Target, AlpA family phage regulatory protein from Parashewanella spongiae: MTMKQSAIIASMLKKQQPERLIRITEMTVLLGIHRSTLNRRVKRKQFPKPKVGANNRTLGWPVSVYNKWLKQASD
Starting nanobody, numbered sequentially along the chain: QVQLVESGGGLVQAGDSLRVSCAGSGFRFDDYRMGWFRQAPGKEREFVASIYTPKVINYADSVRGRFTISRDNAESMMYLQMNSLKPEDTAVYYCAASSLFGGGIRSPGSYDYWGQGTQVTVSS

This is the structural model for those sequences.
Amino acid sequence: MTMKQSAIIASMLKKQQPERLIRITEMTVLLGIHRSTLNRRVKRKQFPKPKVGANNRTLGWPVSVYNKWLKQASD
Amino acid sequence: QVQLVESGGGLVQAGDSLRVSCAGSGFRFDDYRMGWFRQAPGKEREFVASIYTPKVINYADSVRGRFTISRDNAESMMYLQMNSLKPEDTAVYYCAASSLFGGGIRSPGSYDYWGQGTQVTVSS
Repeated sequence: MTMKQSAIIASMLKKQQPERLIRITEMTVLLGIHRSTLNRRVKRKQFPKPKVGANNRTLGWPVSVYNKWLKQASD
Repeated sequence: QVQLVESGGGLVQAGDSLRVSCAGSGFRFDDYRMGWFRQAPGKEREFVASIYTPKVINYADSVRGRFTISRDNAESMMYLQMNSLKPEDTAVYYCAASSLFGGGIRSPGSYDYWGQGTQVTVSS
């Protein structure tokens, strides 16, 4: 594989980056609520579930999930 | 027991401002979606504004730009600042709360708890 081909492949992989996740601390700022309130709303299905990683660790919400929820919350 | 109490209603002239308040008790205020509705004589109760969190707010088109909803979760208070009042704004104003986020923000049936209302009268 030439250096030119490697650079092209790396560029293509950069363009296919996964969607940004809104982490729990950022979400509390966006919503203007305490973390415990956010957690309760998720548990009560009043707010979308976040993506979860290993050991049930909260990773966050895709921006598209948050934007969809905002649109539904205003309807 | 959940209790909502409105205050701050009164008689004002067209063009005036008025602030109505809703005090909540018997529940964890910050867990609730809140809203303001109003009812003029002979009409159905209509949506005015809703506030899901301090940052997620919606208004009826008829009041957008004139009314501002806010909430203070630490004090268990919700407010409606009403500017540039018109005779058409004359109504009993009700605060409402829902513990469940589901169904439309504009439908009275989506709210579980209601205050007794406060009268706002706007004269010409």
Throughout this document, structures and effects on binding are inferred by computation, not observed in experiments.

The first candidate carried one mutation, F101Y, in CDR3. In the starting design, which was the current lead, F101 packed against Q46 and W69 of the target. The candidate ranked lower than the lead. Y101 kept only a slight contact with Q46 and lost the one with W69. The added hydroxyl made the ring more polar, which may have suited that contact less well in this setting. The starting design remained the current lead.

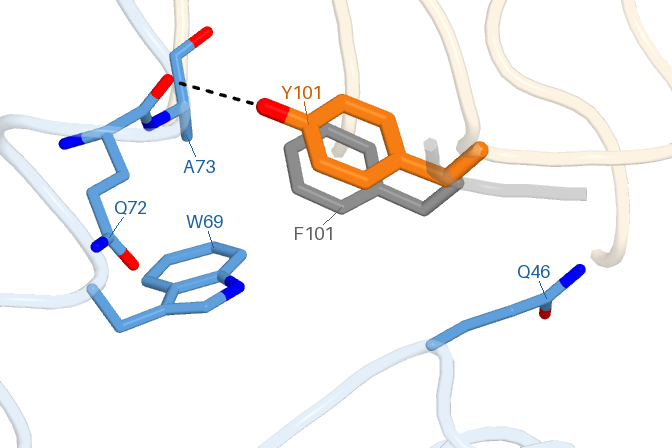
F101Y beside target residues Q46, W69, Q72 and A73, with the old side chain in gray, the new one in orange and the target in blue. Dashes in these pictures mark polar contacts in a single prediction; the discussion ignores those that don't recur across predictions.

The next candidate combined Y32F in CDR1 with F101Y and I105V in CDR3. In the lead, Y32 made only a light contact with the target's R41, F101 packed on Q46 and W69, and I105 lay against S74. Predicted affinity fell. The model could not place the three new side chains reliably, so the contacts do not explain the drop. F101Y had also ranked lower alone, but the shares of Y32F and I105V could not be separated. The lead was unchanged.

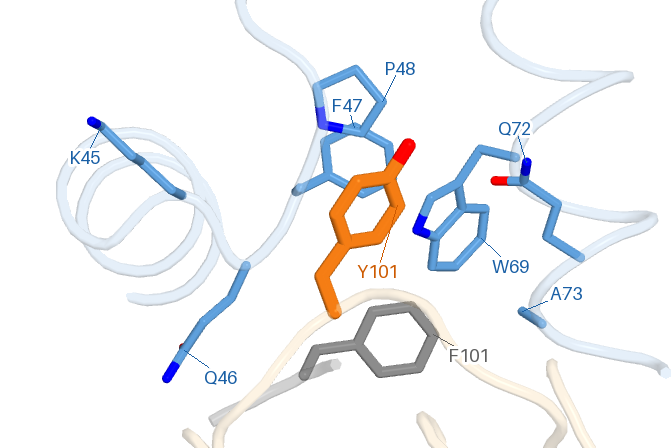
F101Y with target residues K45, Q46, F47, P48, W69, Q72 and A73.

Another candidate, again built on the starting design, joined D31N in CDR1 to L100Y and F101Y in CDR3. D31 packed on R40 and formed salt bridges with R40 and R44 of the target; L100 only grazed Q46, and F101 had its contacts with Q46 and W69. This combination was predicted to weaken binding greatly. No dependable pose came out of the model. Asparagine is close to aspartate in size but has no charge, so losing the salt bridges probably mattered, although three mutations came together. The starting design stayed in the lead.

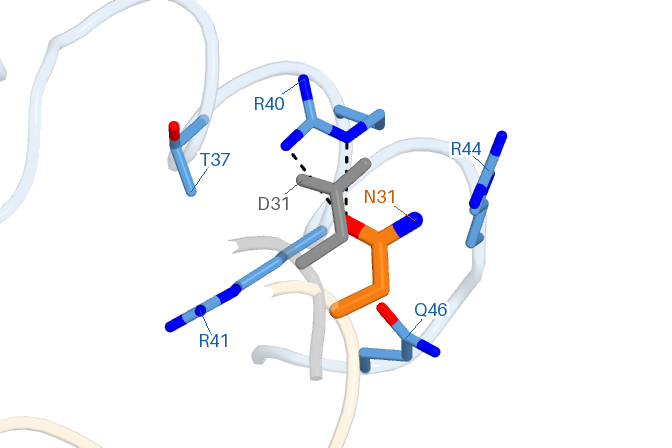
D31N with target residues T37, R40, R41, R44 and Q46.

D30N was then tried alone. In the lead, the side chain of D30, in CDR1, hydrogen-bonded to T37, packed on it and formed a salt bridge with R40, while its backbone hydrogen-bonded to R41. The mutation was predicted to destabilize the complex severely. The modelled pose was too uncertain to show new contacts. Because asparagine is similar in size and still polar, the lost negative charge is the likeliest reason. The lead did not change.

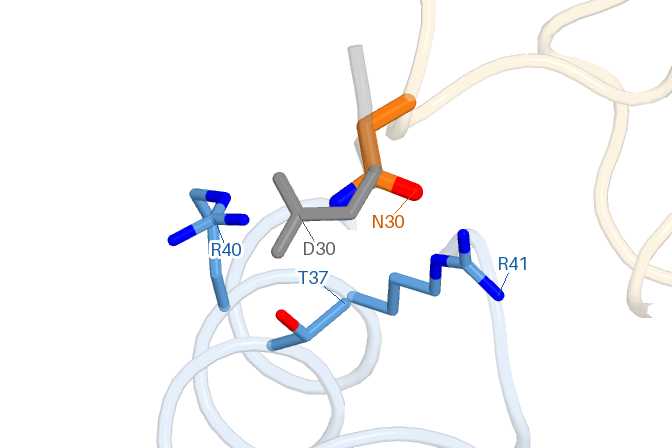
D30N with target residues T37, R40 and R41.

P54L changed a CDR2 residue that packed on G32, in a loop of the target. This candidate ranked far lower than the lead. Its interface was not modelled with confidence, so any replacement contact is unknown. Leucine is larger and more flexible than proline, and may have fitted poorly against the small G32. The starting design was kept as the current lead.

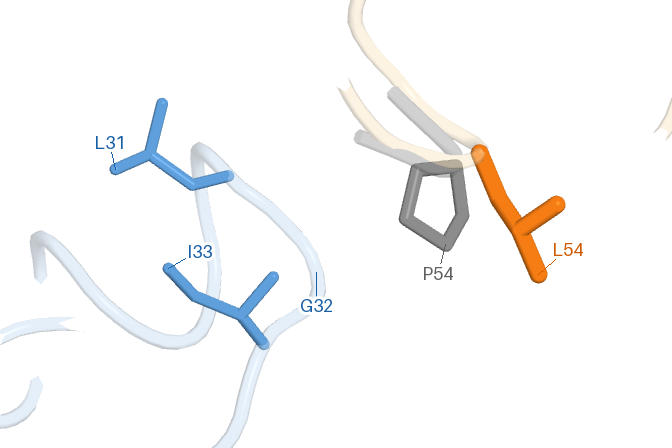
P54L with target residues L31, G32 and I33.

The following candidate brought together D31W in CDR1, K55T in CDR2 and F101M in CDR3. In the lead, D31 held its salt bridges with R40 and R44, K55 packed on L30 and L31, and F101 packed on Q46 and W69. The set was expected to reduce affinity by a large margin. The model offered no trustworthy placement for any of the three. Tryptophan is bulky and uncharged, so it could not replace the aspartate's pairing with the arginines; what K55T and F101M added to the loss is unknown. The lead stood.

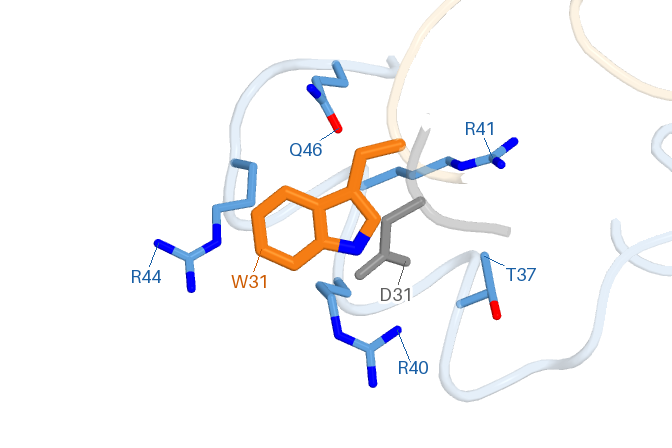
D31W with target residues T37, R40, R41, R44 and Q46.

Y32D, S99Q and F101L made up the next candidate. Y32 touched R41 lightly, S99 used its backbone to hydrogen-bond to Q46, and F101 packed on Q46 and W69. The candidate was predicted to weaken binding, though the drop was not among the largest. With no well-defined pose, the contacts do not say which mutation was responsible. One possible contribution was the loss of the aromatic ring at 101, since leucine is greasy but smaller. The starting design remained the lead.

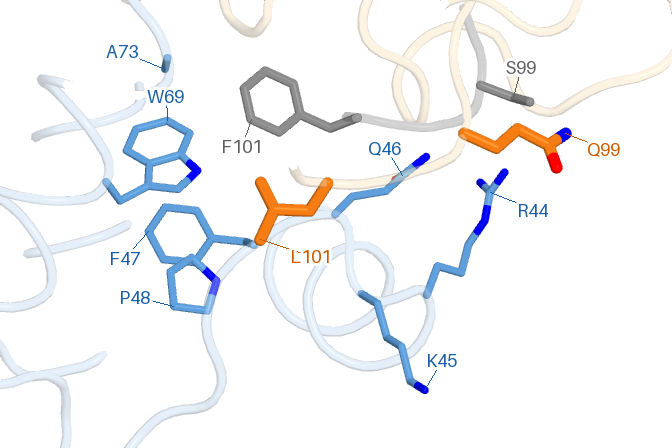
F101L and S99Q with target residues R44, K45, Q46, F47, P48, W69 and A73.

N58Y was tested by itself in CDR2. In the lead, N58 packed on S74, near the end of the target chain. The candidate ranked higher and became the current lead. Y58 used its side chain to hydrogen-bond to the backbone of L70, and it packed on both A73 and S74. Elsewhere, K55 gained a contact with G32, and the side chain of R106 hydrogen-bonded to the backbone of S74. The larger aromatic side chain probably helped by covering more of this surface while still offering a polar group.

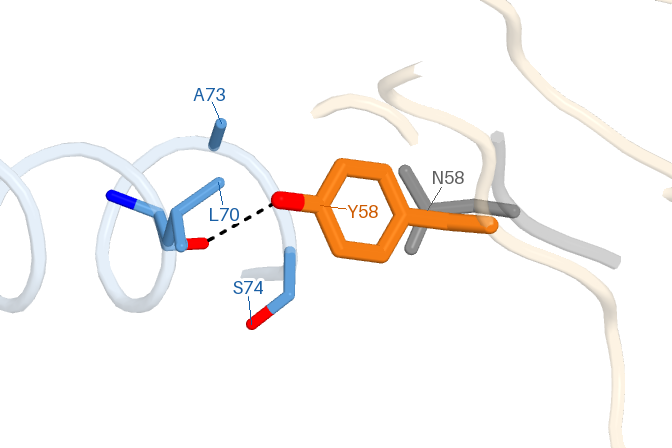
N58Y with target residues L70, A73 and S74.

On this new lead, a candidate combined D31T, T53P and F101L. D31 paired with R40 and R44; the side chain of T53, in CDR2, hydrogen-bonded to the backbone of L31 and packed on L31 and I33; F101 now packed on Q46 alone. Predicted affinity fell sharply. The new contacts could not be modelled reliably. Threonine carries no charge to pair with the arginines, and this may have been part of the cause, but the three effects were not isolated. The N58Y design stayed in the lead.

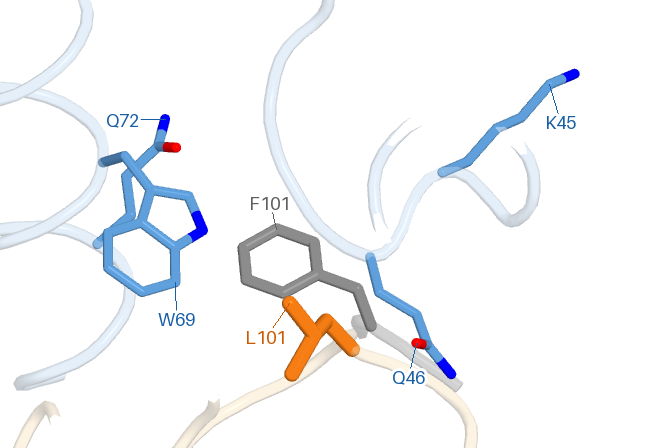
F101L laid onto the earlier design's pose, with target residues K45, Q46, W69 and Q72.

G104T replaced a CDR3 glycine that made slight contact with D75 of the target. The mutation was expected to reduce affinity. T104 did pack on D75, but at the other side of the interface D30 no longer packed on T37. The larger side chain may have gained its local contact at the expense of a better one, though these contacts explain the result only in part. The lead was unchanged.

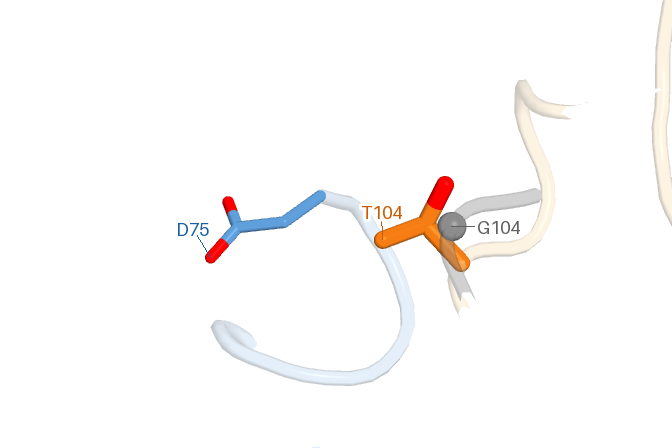
G104T with target residue D75.

The next candidate, also built on the N58Y design, carried Y32F, Y52I and F101Y. Y32 touched R41 lightly. Y52, in CDR2, made a backbone hydrogen bond to R41, packed on W69 and A73, and hydrogen-bonded through its side chain to the backbone of A73. F101 packed on Q46. The combination was predicted to strengthen binding, and it became the current lead. F32 kept the light contact, Y101 packed on K45 as well as Q46, and I52 gave up only the side-chain hydrogen bond. Isoleucine's greasy side chain probably suited W69 and A73 well enough to make up for that, but no single mutation can be credited.

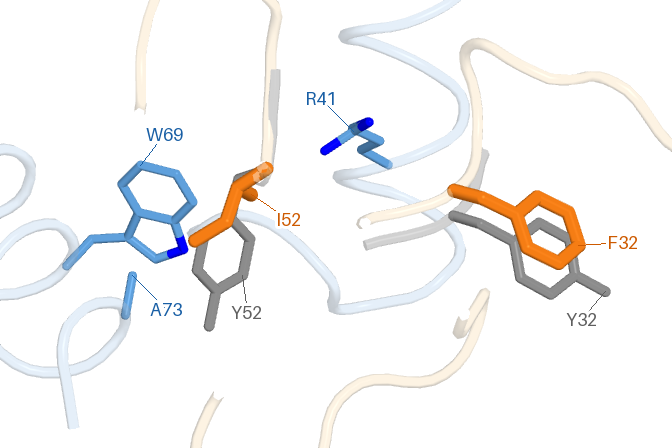
Y52I and Y32F with target residues R41, W69 and A73.

Three CDR3 mutations, L100M, Y101R and I105V, were then added to that lead. L100 grazed Q46, Y101 packed on K45 and Q46, and I105 packed on A73 and S74. The candidate ranked higher and took over as the current lead. M100 and R101 each made only a light contact with Q46. V105 held its packing on A73 and S74 and gained a backbone-to-backbone hydrogen bond with A73. That bond may have contributed, but the three mutations were not tested apart.

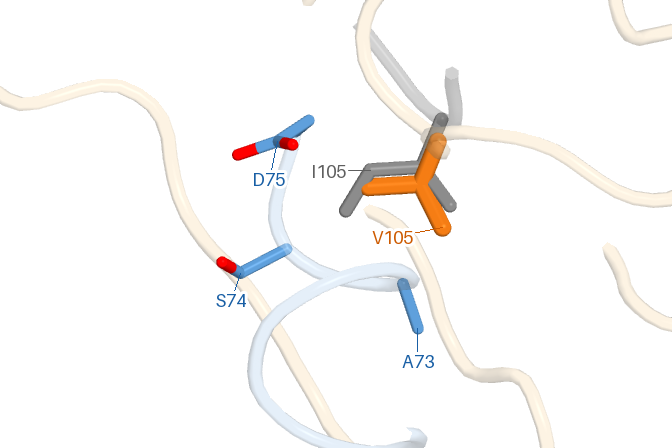
I105V with target residues A73, S74 and D75.

From this lead came a candidate with D31P, S98K and R101K. D31 packed on R40 and R44 and formed salt bridges with both, while S98 and R101 made slight contact with Q46. Its predicted affinity was far lower. The model gave no clear interface for the new residues. Proline is uncharged and could not restore the pairing with the arginines, which was probably one cause; the effects of the two lysines remain unresolved. The lead was kept.

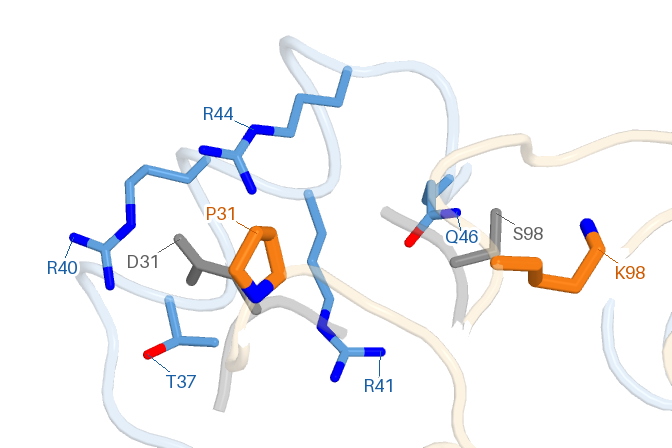
D31P and S98K laid onto the earlier design's pose, with target residues T37, R40, R41, R44 and Q46.

D31N was next made alone on the current lead, where D31 again packed on and formed salt bridges with R40 and R44. It was predicted to destabilize the complex strongly. Although its new contacts were not resolved, this candidate isolated the mutation: a side chain of similar size but without charge was a poor substitute, probably because the arginines were left unpaired. The lead did not move.

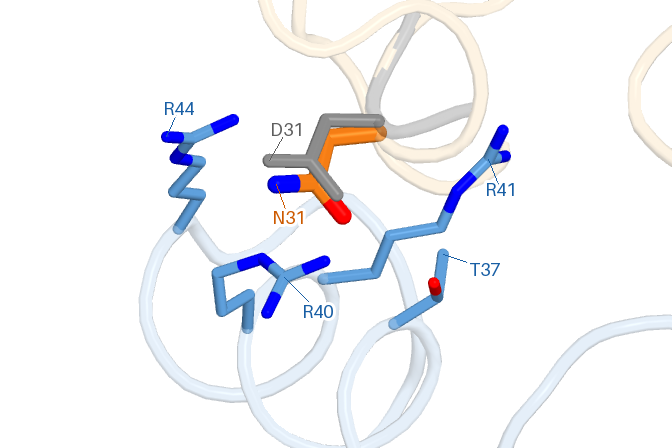
D31N laid onto the earlier design's pose, with target residues T37, R40, R41 and R44.

D31T, also made alone, put a small, polar, uncharged side chain in the same place, opposite R40 and R44. This candidate too ranked far lower than the lead. Again, the model settled on no firm pose. Threonine's hydroxyl apparently could not stand in for a negative charge. The current lead was retained.

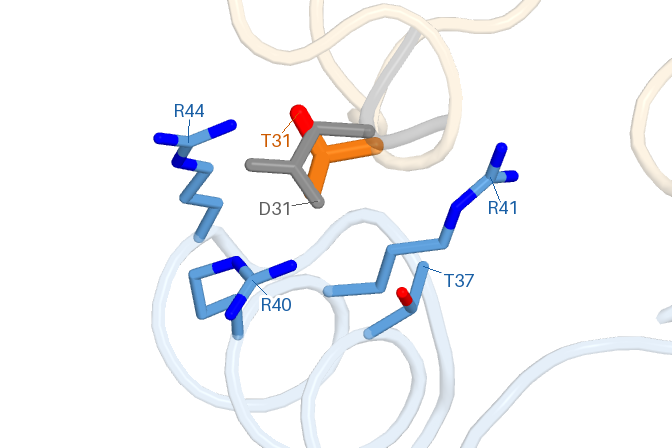
D31T laid onto the earlier design's pose, with target residues T37, R40, R41 and R44.

D30Y, I52N and P54V were combined in another candidate. D30 hydrogen-bonded to T37 through its side chain and to R41 through its backbone; I52 packed on W69 and made a backbone hydrogen bond to R41; P54 packed on G32. Binding was predicted to weaken greatly. The pose was too unsure to reveal what replaced these contacts. Swapping greasy isoleucine for polar asparagine beside W69 may have contributed, as may losing the charge at 30, but the shares are unknown.

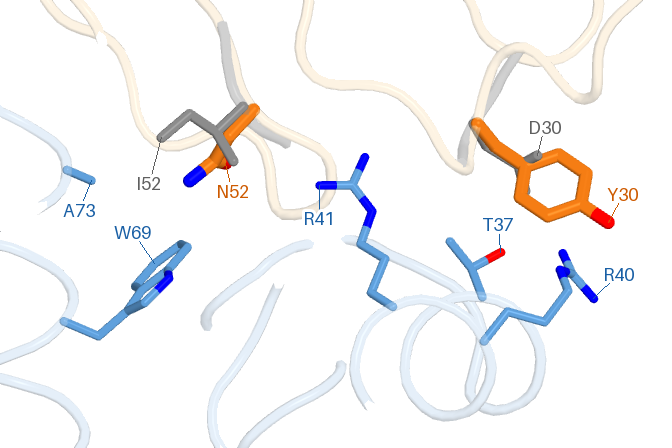
D30Y and I52N laid onto the earlier design's pose, with target residues T37, R40, R41, W69 and A73.

The current lead was therefore the best design overall, and it ranked far higher than the starting one. It carried Y32F, Y52I, N58Y, L100M, F101R and I105V.
Best design: QVQLVESGGGLVQAGDSLRVSCAGSGFRFDDFRMGWFRQAPGKEREFVASIITPKVIYYADSVRGRFTISRDNAESMMYLQMNSLKPEDTAVYYCAASSMRGGGVRSPGSYDYWGQGTQVTVSS

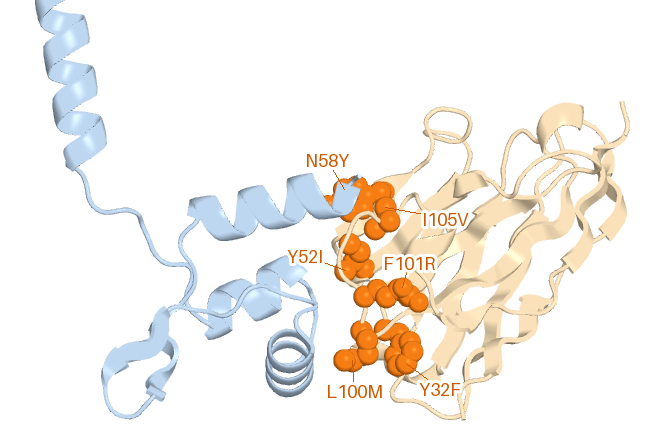
The whole complex of the best design, with the target in pale blue, the binder in pale orange and the side chains that differ from the start as orange spheres.

For this target, the predictions favor acidic residues at 30 and 31, facing T37 and the arginines R40, R41 and R44. Asparagine at either position, and threonine at 31, cost a great deal when tested alone. Glutamate was not tried. Extra positive charge here would be expected to hurt, though that was not tested.

In CDR2, the predictions favor keeping P54 against G32, since leucine alone was far worse. They also favor a tyrosine at 58, which offers an aromatic surface to A73 and S74 and a hydrogen bond to the backbone of L70. At 52, a greasy isoleucine beside W69 belonged to a successful combination, while asparagine appeared in a poor one. T53 and K55 made useful-looking contacts with L30, L31 and I33 and are best left alone, although their replacements were tested only in company.

CDR3 was more dependent on context. F101Y ranked lower alone on the starting design, yet was part of a better combination later, and arginine was then accepted there. Valine at 105 likewise appeared in both weaker and stronger sets. Such positions are best judged again whenever the surrounding design changes. The G104T result adds a caution: a new contact at the edge is not worth having if it disturbs the acidic residues that meet T37 and the arginines.